# Designing a minibinder against a RelE/ParE family toxin

The target is a type II toxin-antitoxin system RelE/ParE family toxin from Anaerovibrio.

Target sequence: MYNIRFYEDENGISETREYIRSIISKQDKNNRIKANKINDYMKVLRANGTRAGKPFVKHIDGDIWELRPLDDRFMFALWTGQTFLILNHFVKKSQKTPKREIDKAKSMLKNYVGRIGRDE

Starting binder: MLDEEDREIVLRIAKDAIASRPDLDFAVEKLDDFTFEPPDEDDDSDEDTWVFFFKDRNGNSFALVVYKNGDTYEVTLFVLNAGLLEELR

Here is the predicted structure of the unmutated complex.
């Protein structure tokens, strides 16, 4: 059993959480499907961690993993022993995860650990 | 997932896995209307993976995953709700 936390910048803003809120607020069929998939995949991660494996998660580089609901991609890392930190989000446009998104995720994790620590 | 024969095999395996768990209160015929999630093609594999998300009558959430690896199929059931997690503690 794991906790899920969203990265927040120094101002308490999480772009990933705001993206999810925007999807939930929309009423059309496609966004309801997206929201349900994101929720289901987050439940898998919370209940099983990265041991859930394919098709829910993919190891990307170092500490960085990717949650893969439909065309949405959420980069995340194990921040503490029982807490995953959701870092950034993008919509898949190609077969490979863009290097920019990987570098952004690593930077966000490093920033968060520097500000908050790992044991708290 | 790519053809109808695989769909029929995967559906049968999923139904059998659910039916073998009398603690799951889920009507297996509801799987006939289920849309399979396609595997991600850049995920390095000959492996095909199909996911069924469902809830039982008690509101417990599950994911059943069928993996095709070569000529064999394997099935794994994931429990997704907090009630089962208290039992694991």
């Amino acid at each position: 059993m794991y906790n899920i936390r969203f990265y927040e910048d120094e101002n308490g803003i999480s772009e990933t959480r705001e993206y999810i809120r925007s999807i939930i607020s929309k009423q059309d069929k496609n966004n309801r499907i997206k929201a349900n998939k994101i929720n289901d995949y987050m439940k898998v991660l919370r209940a099983n961690g990265t041991r859930a494996g394919k098709p829910f998660v993919k190891h990307i580089d170092g500490d960085i993993w990717e949650l893969r609901p439909l065309d949405d991609r959420f980069m995340f890392a194990l921040w503490t022993g029982q807490t995953f930190l959701i870092l950034n989000h993008f919509v898949k446009k190609s077969q490979k995860t863009p290097k920019r998104e990987i570098d952004k995720a690593k930077s966000m994790l490093k920033n968060y650990v520097g500000r908050i620590g790992r044991d708290e | 997932m790519l053809d109808e024969e695989d769909r029929e095999i995967v559906l049968r395996i999923a139904k059998d896995a659910i039916a073998s768990r009398p603690d799951l209160d889920f009507a297996v015929e509801k799987l006939d209307d289920f849309t399979f999630e396609p595997p991600d093609e850049d995920d390095d594999s000959d492996e095909d993976t199909w996911v069924f998300f469902f809830k039982d009558r008690n509101g417990n959430s599950f994911a059943l995953v069928v993996y095709k690896n070569g000529d064999t199929y394997e099935v794994t059931l994931f429990v997704l709700n907090a009630g089962l997690l208290e039992e694991l503690r």

Every structure here is a computed model, and every effect comes from comparing predicted interfaces rather than from measurement.

## E37Y, F53K and Y67W

What happens when three of the binder's strands take a change each: E37Y, F53K and Y67W?

Prediction: The combination is computed to be unfavorable. In the parent, Glu37 forms a salt bridge with target Lys37, Tyr67 hydrogen-bonds to the backbone of target Lys54, and Phe53 rests against target Asp40, Tyr41, Val44 and Phe56. A charged lysine probably suits that largely hydrophobic patch poorly, but the variant cannot be placed reliably and any of the changes could be responsible.

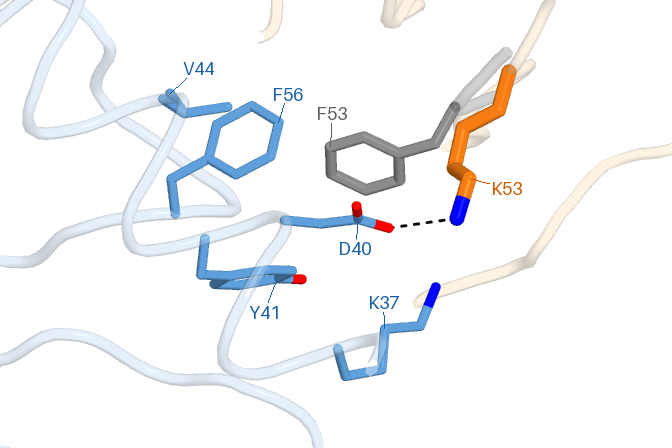
F53K beside target Lys37, Asp40, Tyr41, Val44 and Phe56, with the old side chain gray, the new one orange and target residues blue. These views use one predicted model apiece and draw its polar contacts as dashes; the discussion ignores those that don't recur across predictions.

## E41S and F53Y

Suppose the binder gets F53Y, which keeps the ring, and E41S in a loop?

Prediction: These changes are predicted to weaken binding. Binder Glu41 only grazes target Gln95, so suspicion falls on Tyr53, whose hydroxyl may be hard to accommodate near target Val44 and Phe56. The model offers no dependable arrangement to check this against.

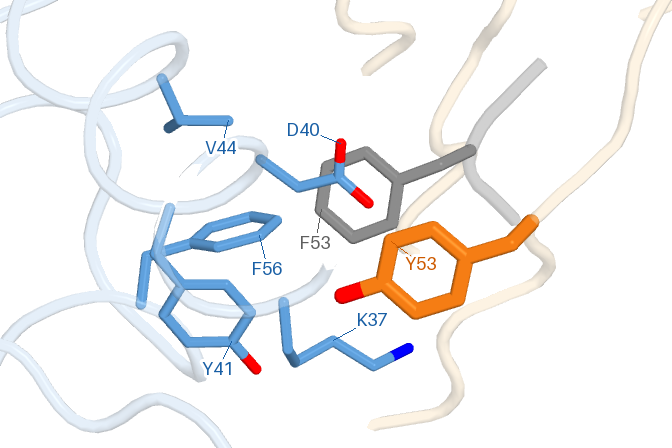
F53Y among target Lys37, Asp40, Tyr41, Val44 and Phe56.

## D43N and F53Y

What if F53Y is paired instead with the loop change D43N?

Prediction: This pair is also computed to be unfavorable. Binder Asp43 makes only marginal contact with target Lys58, and the variant's position is uncertain. Tyr53 is common to both tyrosine variants, which implicates it without isolating it.

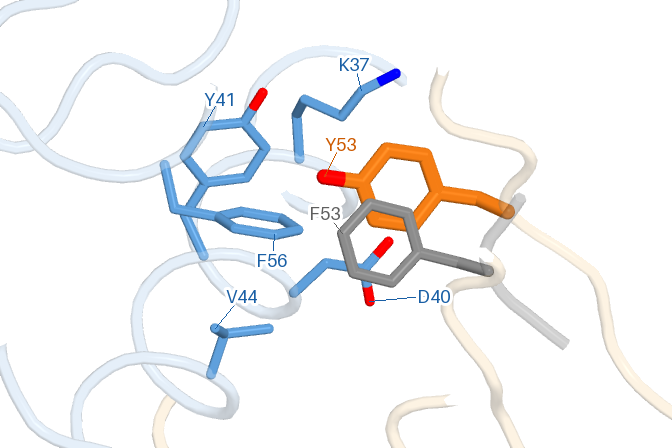
F53Y with target Tyr41, Val44 and Phe56 nearby.

## S45V and F53N

How does the binder fare with S45V in the loop and F53N on the second strand?

Prediction: Weaker binding is predicted, with no trustworthy model of the complex. Valine lacks the hydroxyl with which binder Ser45 hydrogen-bonds to target Lys54, while asparagine offers target Tyr41 and Phe56 a small polar group in place of a ring. Either loss could matter.

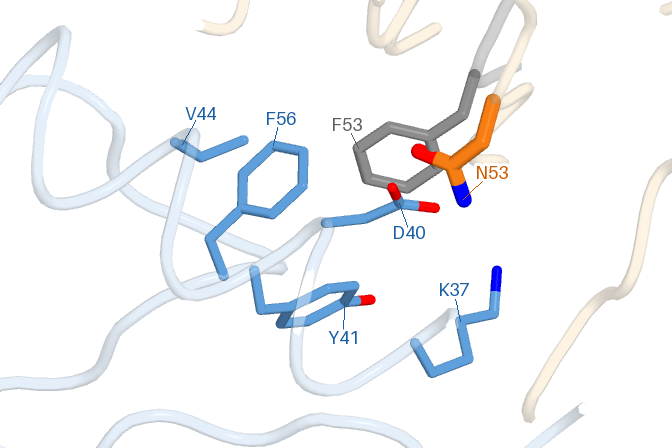
F53N facing target Asp40, Tyr41, Val44 and Phe56.

## E41G and L80D

What do the two loop changes E41G and L80D do?

Prediction: They are computed to be unfavorable, and the binder's placement becomes unclear. The parent's Leu80 lies against Lys43 and Val44 on a target helix. Aspartate gives up that hydrophobic surface and brings a negative charge near target Asp40, a likelier cause than losing Glu41's faint contact.

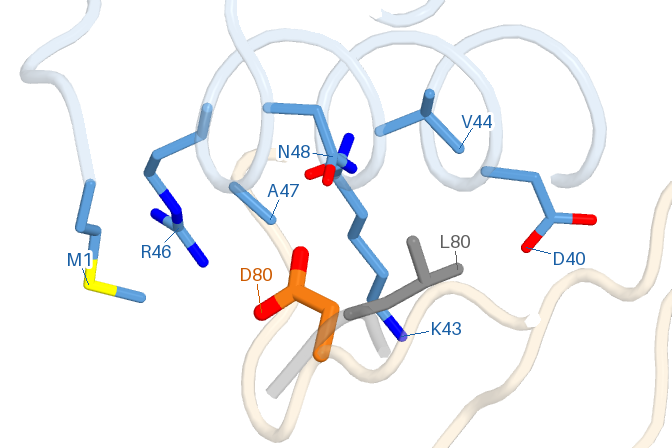
L80D near target Asp40, Lys43, Val44 and Ala47.

## D43N, F78Y and V79L

Now take D43N with F78Y and V79L on the fourth strand. What follows?

Prediction: The variant is predicted to weaken binding. Binder Asp43 and Val79 hardly reach the target, whereas Phe78 nestles against target Asn48, Ala52 and Phe56. An added hydroxyl may crowd that site, though the modelled complex is too uncertain to show it.

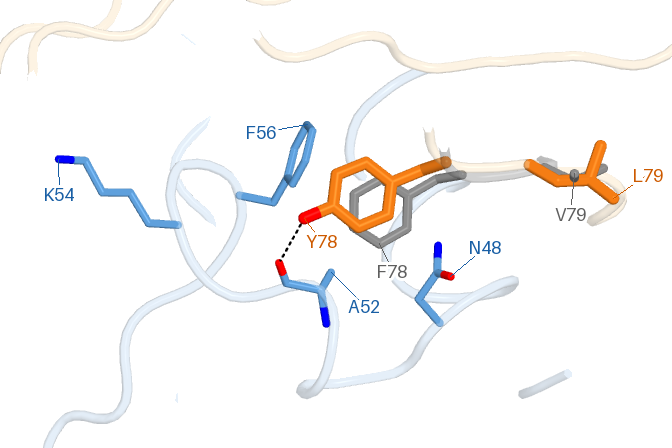
F78Y and V79L beside target Asn48, Ala52, Lys54 and Phe56.

## E47S and R89K

What is the effect of E47S in a loop and R89K at the binder's C-terminus?

Prediction: The pair is computed to be about neutral, so the parent stays. Ser47 hydrogen-bonds to target Lys54, which Glu47 only brushed. Lys89 reaches target Ile24, where Arg89 had no lasting contact, and binder Leu84 meets target Ile4. Extra contacts in a model do not guarantee a better design.

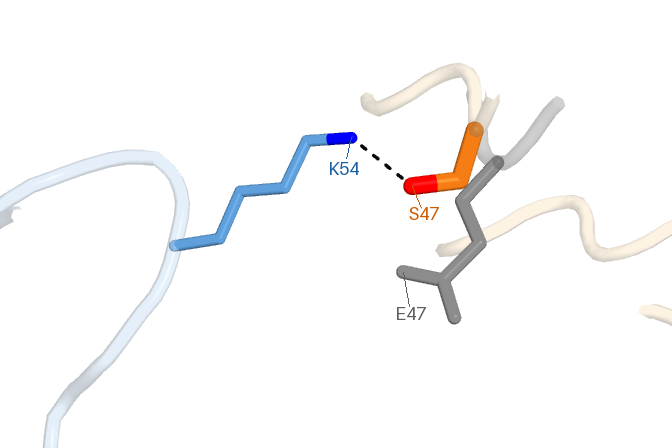
E47S next to target Lys54.

## F78Y and L80R

And if the binder takes F78Y together with L80R?

Prediction: The result is computed to be unfavorable, with no reliable binding arrangement. Both changes add polarity where the parent makes hydrophobic contact, Phe78 with target Phe56 and Leu80 with target Val44. Arginine may also be repelled by target Lys43. Since neither charge at position 80 has helped, a nonpolar side chain may be what matters.

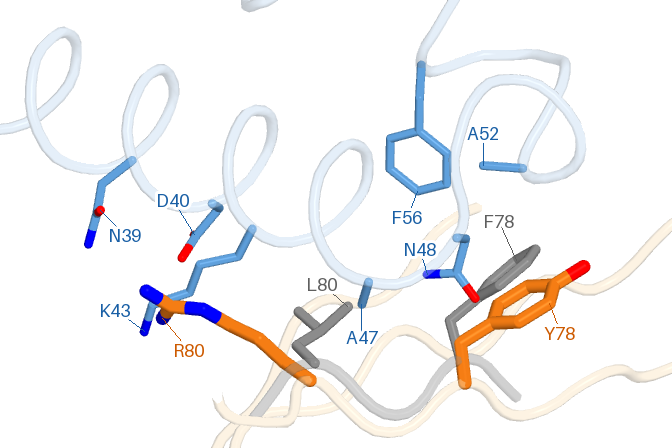
L80R and F78Y, superimposed on the parent's pose, near target Asp40, Lys43, Asn48, Ala52 and Phe56.

## T76R and E87F

What about T76R on the fourth strand and E87F in the binder's tail?

Prediction: Together they are predicted to strengthen binding, and this variant becomes the parent. Neither old residue held a steady contact. Arg76 now hydrogen-bonds to the backbone of target Ala52, while Phe87 settles against target Phe6 and Ile20. That hydrophobic surface should suit a ring better than a carboxylate, although the credit cannot be divided.

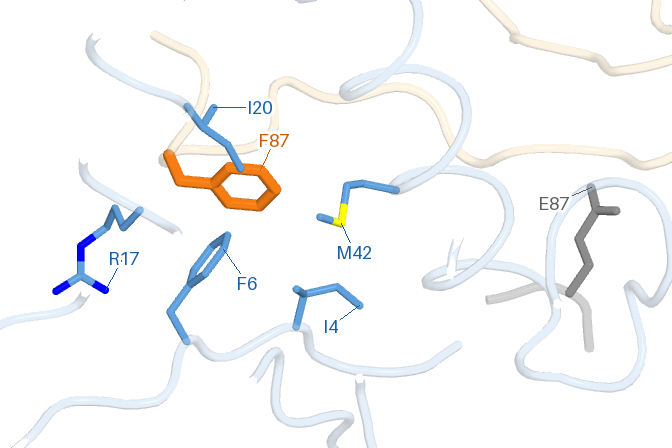
E87F near target Ile4, Phe6, Arg17, Ile20 and Met42, with the parent superimposed on the variant's pose.

## V51L, V65L and F78Y

How does the binder's sheet respond to V51L, V65L and F78Y?

Prediction: This set is computed to be strongly unfavorable, and the model cannot settle on a placement. Both valines press on target Pro55 and Phe56, and Phe78 also meets Phe56. Enlarging all three may overfill a close fit, and leucine favors strands less than valine does. Every variant carrying Tyr78 has fared worse, though always with other changes.

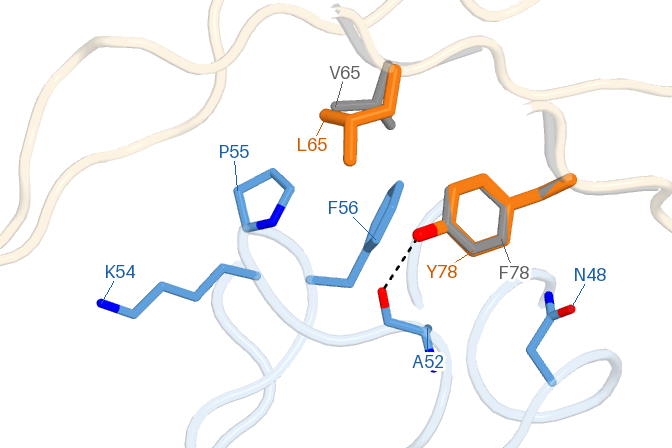
F78Y and V65L around target Asn48, Ala52, Lys54, Pro55 and Phe56.

## L80F and A82V

What comes of the larger nonpolar side chains in L80F and A82V?

Prediction: Binding is predicted to weaken. Phe80 keeps leucine's contacts with target Lys43 and Val44, and Val82 leans on target Met1 and Arg46, where alanine only skimmed Arg46. However, binder Phe53 loses target Val44 and binder Asn81 loses target Met1. The bulk may shift the neighbors, but these contacts do not clearly explain the outcome.

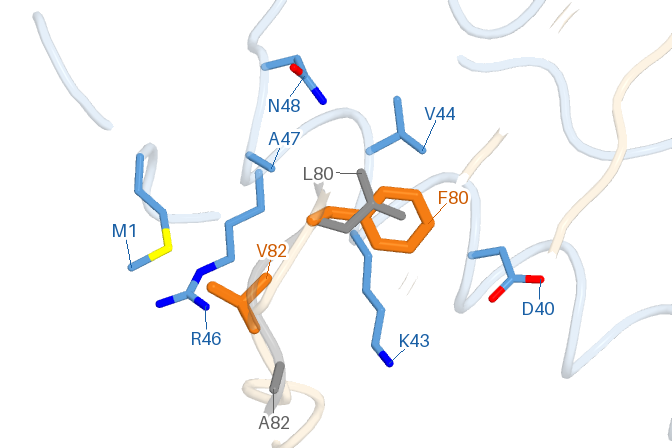
L80F and A82V near target Met1, Lys43, Val44 and Arg46.

## N81A and L84K

In the same loop, what do N81A and L84K bring?

Prediction: They are computed to be favorable and are carried forward. Asn81 touched target Met1, whereas Ala81 tucks against target Lys43 and Arg46 and forms a backbone-to-backbone hydrogen bond with Lys43. Lys84, like the leucine, is only just within reach of Arg46.

Elsewhere, binder Val79 gains a backbone hydrogen bond to target Asn48, Leu80 reaches target Asp40 and Asp42 reaches target Lys96, although Phe53 loses target Val44. The smaller residue at position 81 may let the loop lie closer to the helix.

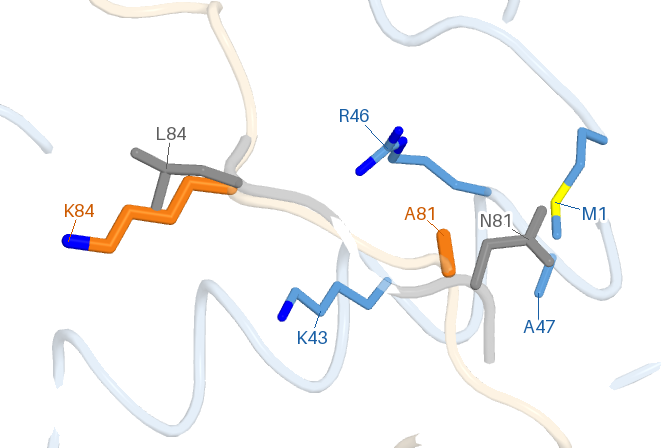
N81A and L84K beside target Met1, Lys43, Arg46 and Ala47.

## E41T and L80W

Where do E41T and L80W take this parent?

Prediction: They are predicted to weaken binding greatly. Thr41 loses the packing and backbone hydrogen bond that Glu41 now makes with target Gln95. Trp80 keeps target Lys43 and Val44 but trades Asp40 for Ala47. Binder Val79 loses its bond to target Asn48, and Glu37 and Asp42 part from target Pro55 and Lys96. As with phenylalanine, a ring at position 80 may be too bulky, though Thr41 could share the blame.

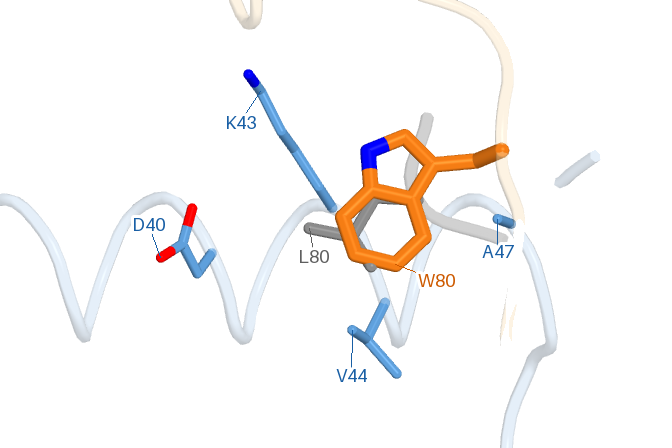
L80W against target Asp40, Lys43, Val44 and Ala47.

## V79P

What does V79P do alone, at the end of the binder's fourth strand?

Prediction: The change is computed to be favorable and joins the parent. Proline keeps the backbone hydrogen bond to target Asn48, binder Phe78 gains contact with that residue, and binder Asp43 forms a salt bridge with target Lys54. Meanwhile, binder Asp40, Ser45 and Ala82 lose polar links to target Lys92, Lys54 and Arg46, respectively. This mixed exchange does not explain the gain, but proline may hold the backbone in a suitable shape.

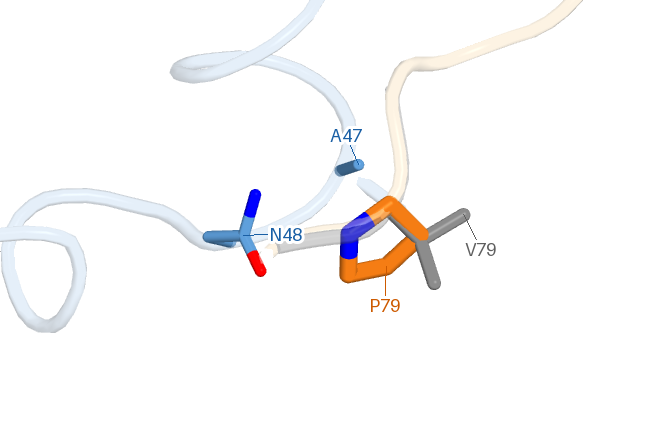
V79P beside target Ala47 and Asn48.

## E37V, V51I and L85F

What happens with E37V and V51I in the sheet and L85F in the tail?

Prediction: Stronger binding is predicted, and all three are kept. Val37 still touches target Pro55, and Ile51 still covers target Pro55 and Phe56, retaining valine's strand-friendly branching. Leu85 lay on target Asn39, Met42 and Arg46, whereas Phe85 meets Ile24, Ala35 and Asn39, with a backbone hydrogen bond to Asn39. The ring plausibly fits this nonpolar spot between helices, though its effect is not isolated.

The polar links lost with V79P return, while binder Asp40 gives up target Lys58 and binder Leu88 leaves target Ile24.

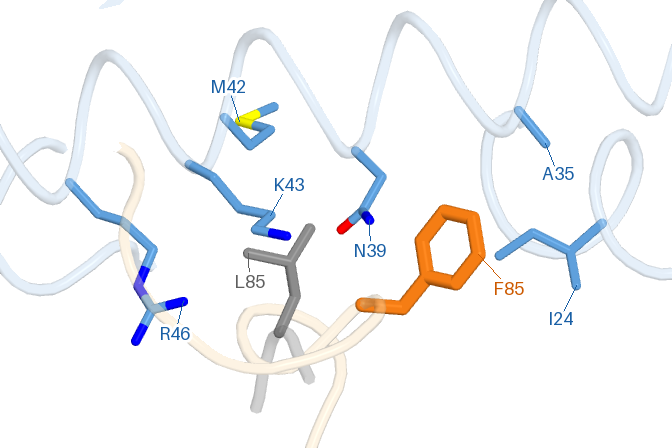
L85F among target Ile24, Ala35, Asn39, Met42, Lys43 and Arg46.

## L80I, F85Y and E86M

How do L80I, F85Y and E86M in the binder's C-terminal stretch compare?

Prediction: The computed effect is essentially neutral, so the parent is retained. Ile80 holds target Lys43 and Val44 but not Asp40, Tyr85 repeats phenylalanine's contacts, and Met86 stays as peripheral to target Arg46 as glutamate was. Binder Thr35 gains a hydrogen bond to target Lys37, and Phe53 trades target Lys37 for Val44, while Ala82 and Gly83 lose backbone hydrogen bonds to the target helix. Gains and losses may cancel.

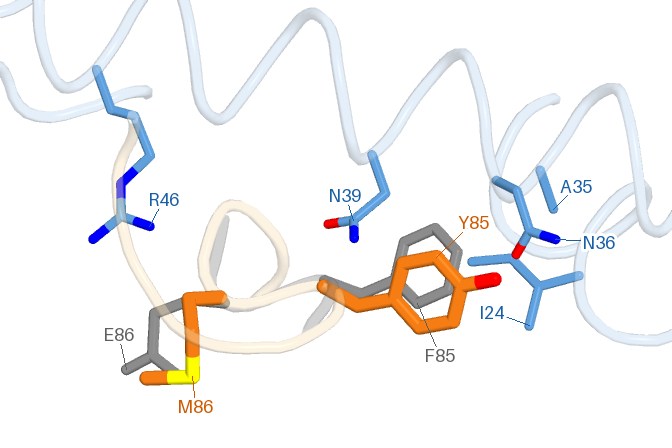
F85Y and E86M near target Ile24, Ala35, Asn36, Asn39 and Arg46.

## What this target wants from a binder

The best design carries E37V, V51I, T76R, V79P, N81A, L84K, L85F and E87F. It is predicted to bind far more strongly than the starting binder, with a confidently modelled interface.

Final binder: MLDEEDREIVLRIAKDAIASRPDLDFAVEKLDDFTFVPPDEDDDSDEDTWIFFFKDRNGNSFALVVYKNGDTYEVRLFPLAAGKFEFLR

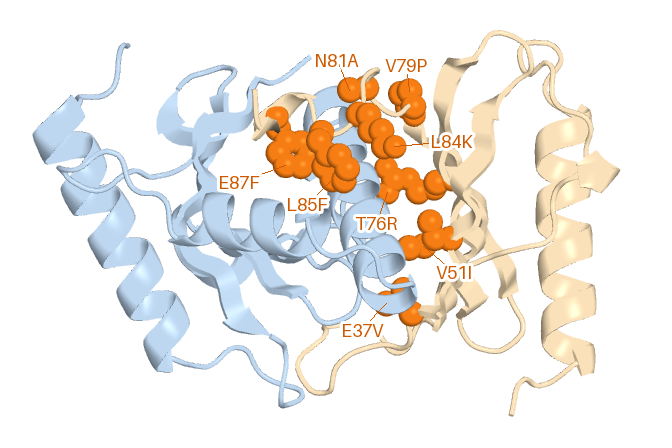
The final complex, with the target pale blue, the binder pale orange and side chains that differ from the start as orange spheres.

The predictions favor a close hydrophobic fit around target Pro55 and Phe56, supplied by binder Ile51, Val65, Phe53 and Phe78. Along the target helix bearing Lys43 and Asn48, they favor proline at binder position 79, leucine or perhaps isoleucine at 80, and a small residue at 81, leaving the backbone free to hydrogen-bond.

In the tail, they favor aromatic rings at 85 and 87, facing target Ile24 and Ala35, and Phe6 and Ile20, respectively. The best design also keeps binder Asp40, Asp42 and Asp43 opposite target Arg68, Lys92 and Lys58, with Ser45, Tyr67 and Arg76 hydrogen-bonding to the target.

The predictions argue against polar replacements for binder Phe53, tyrosine at 78, leucines at both 51 and 65, and charged or aromatic residues at 80. Only V79P is tested alone, so the other preferences are inferred from changes made together.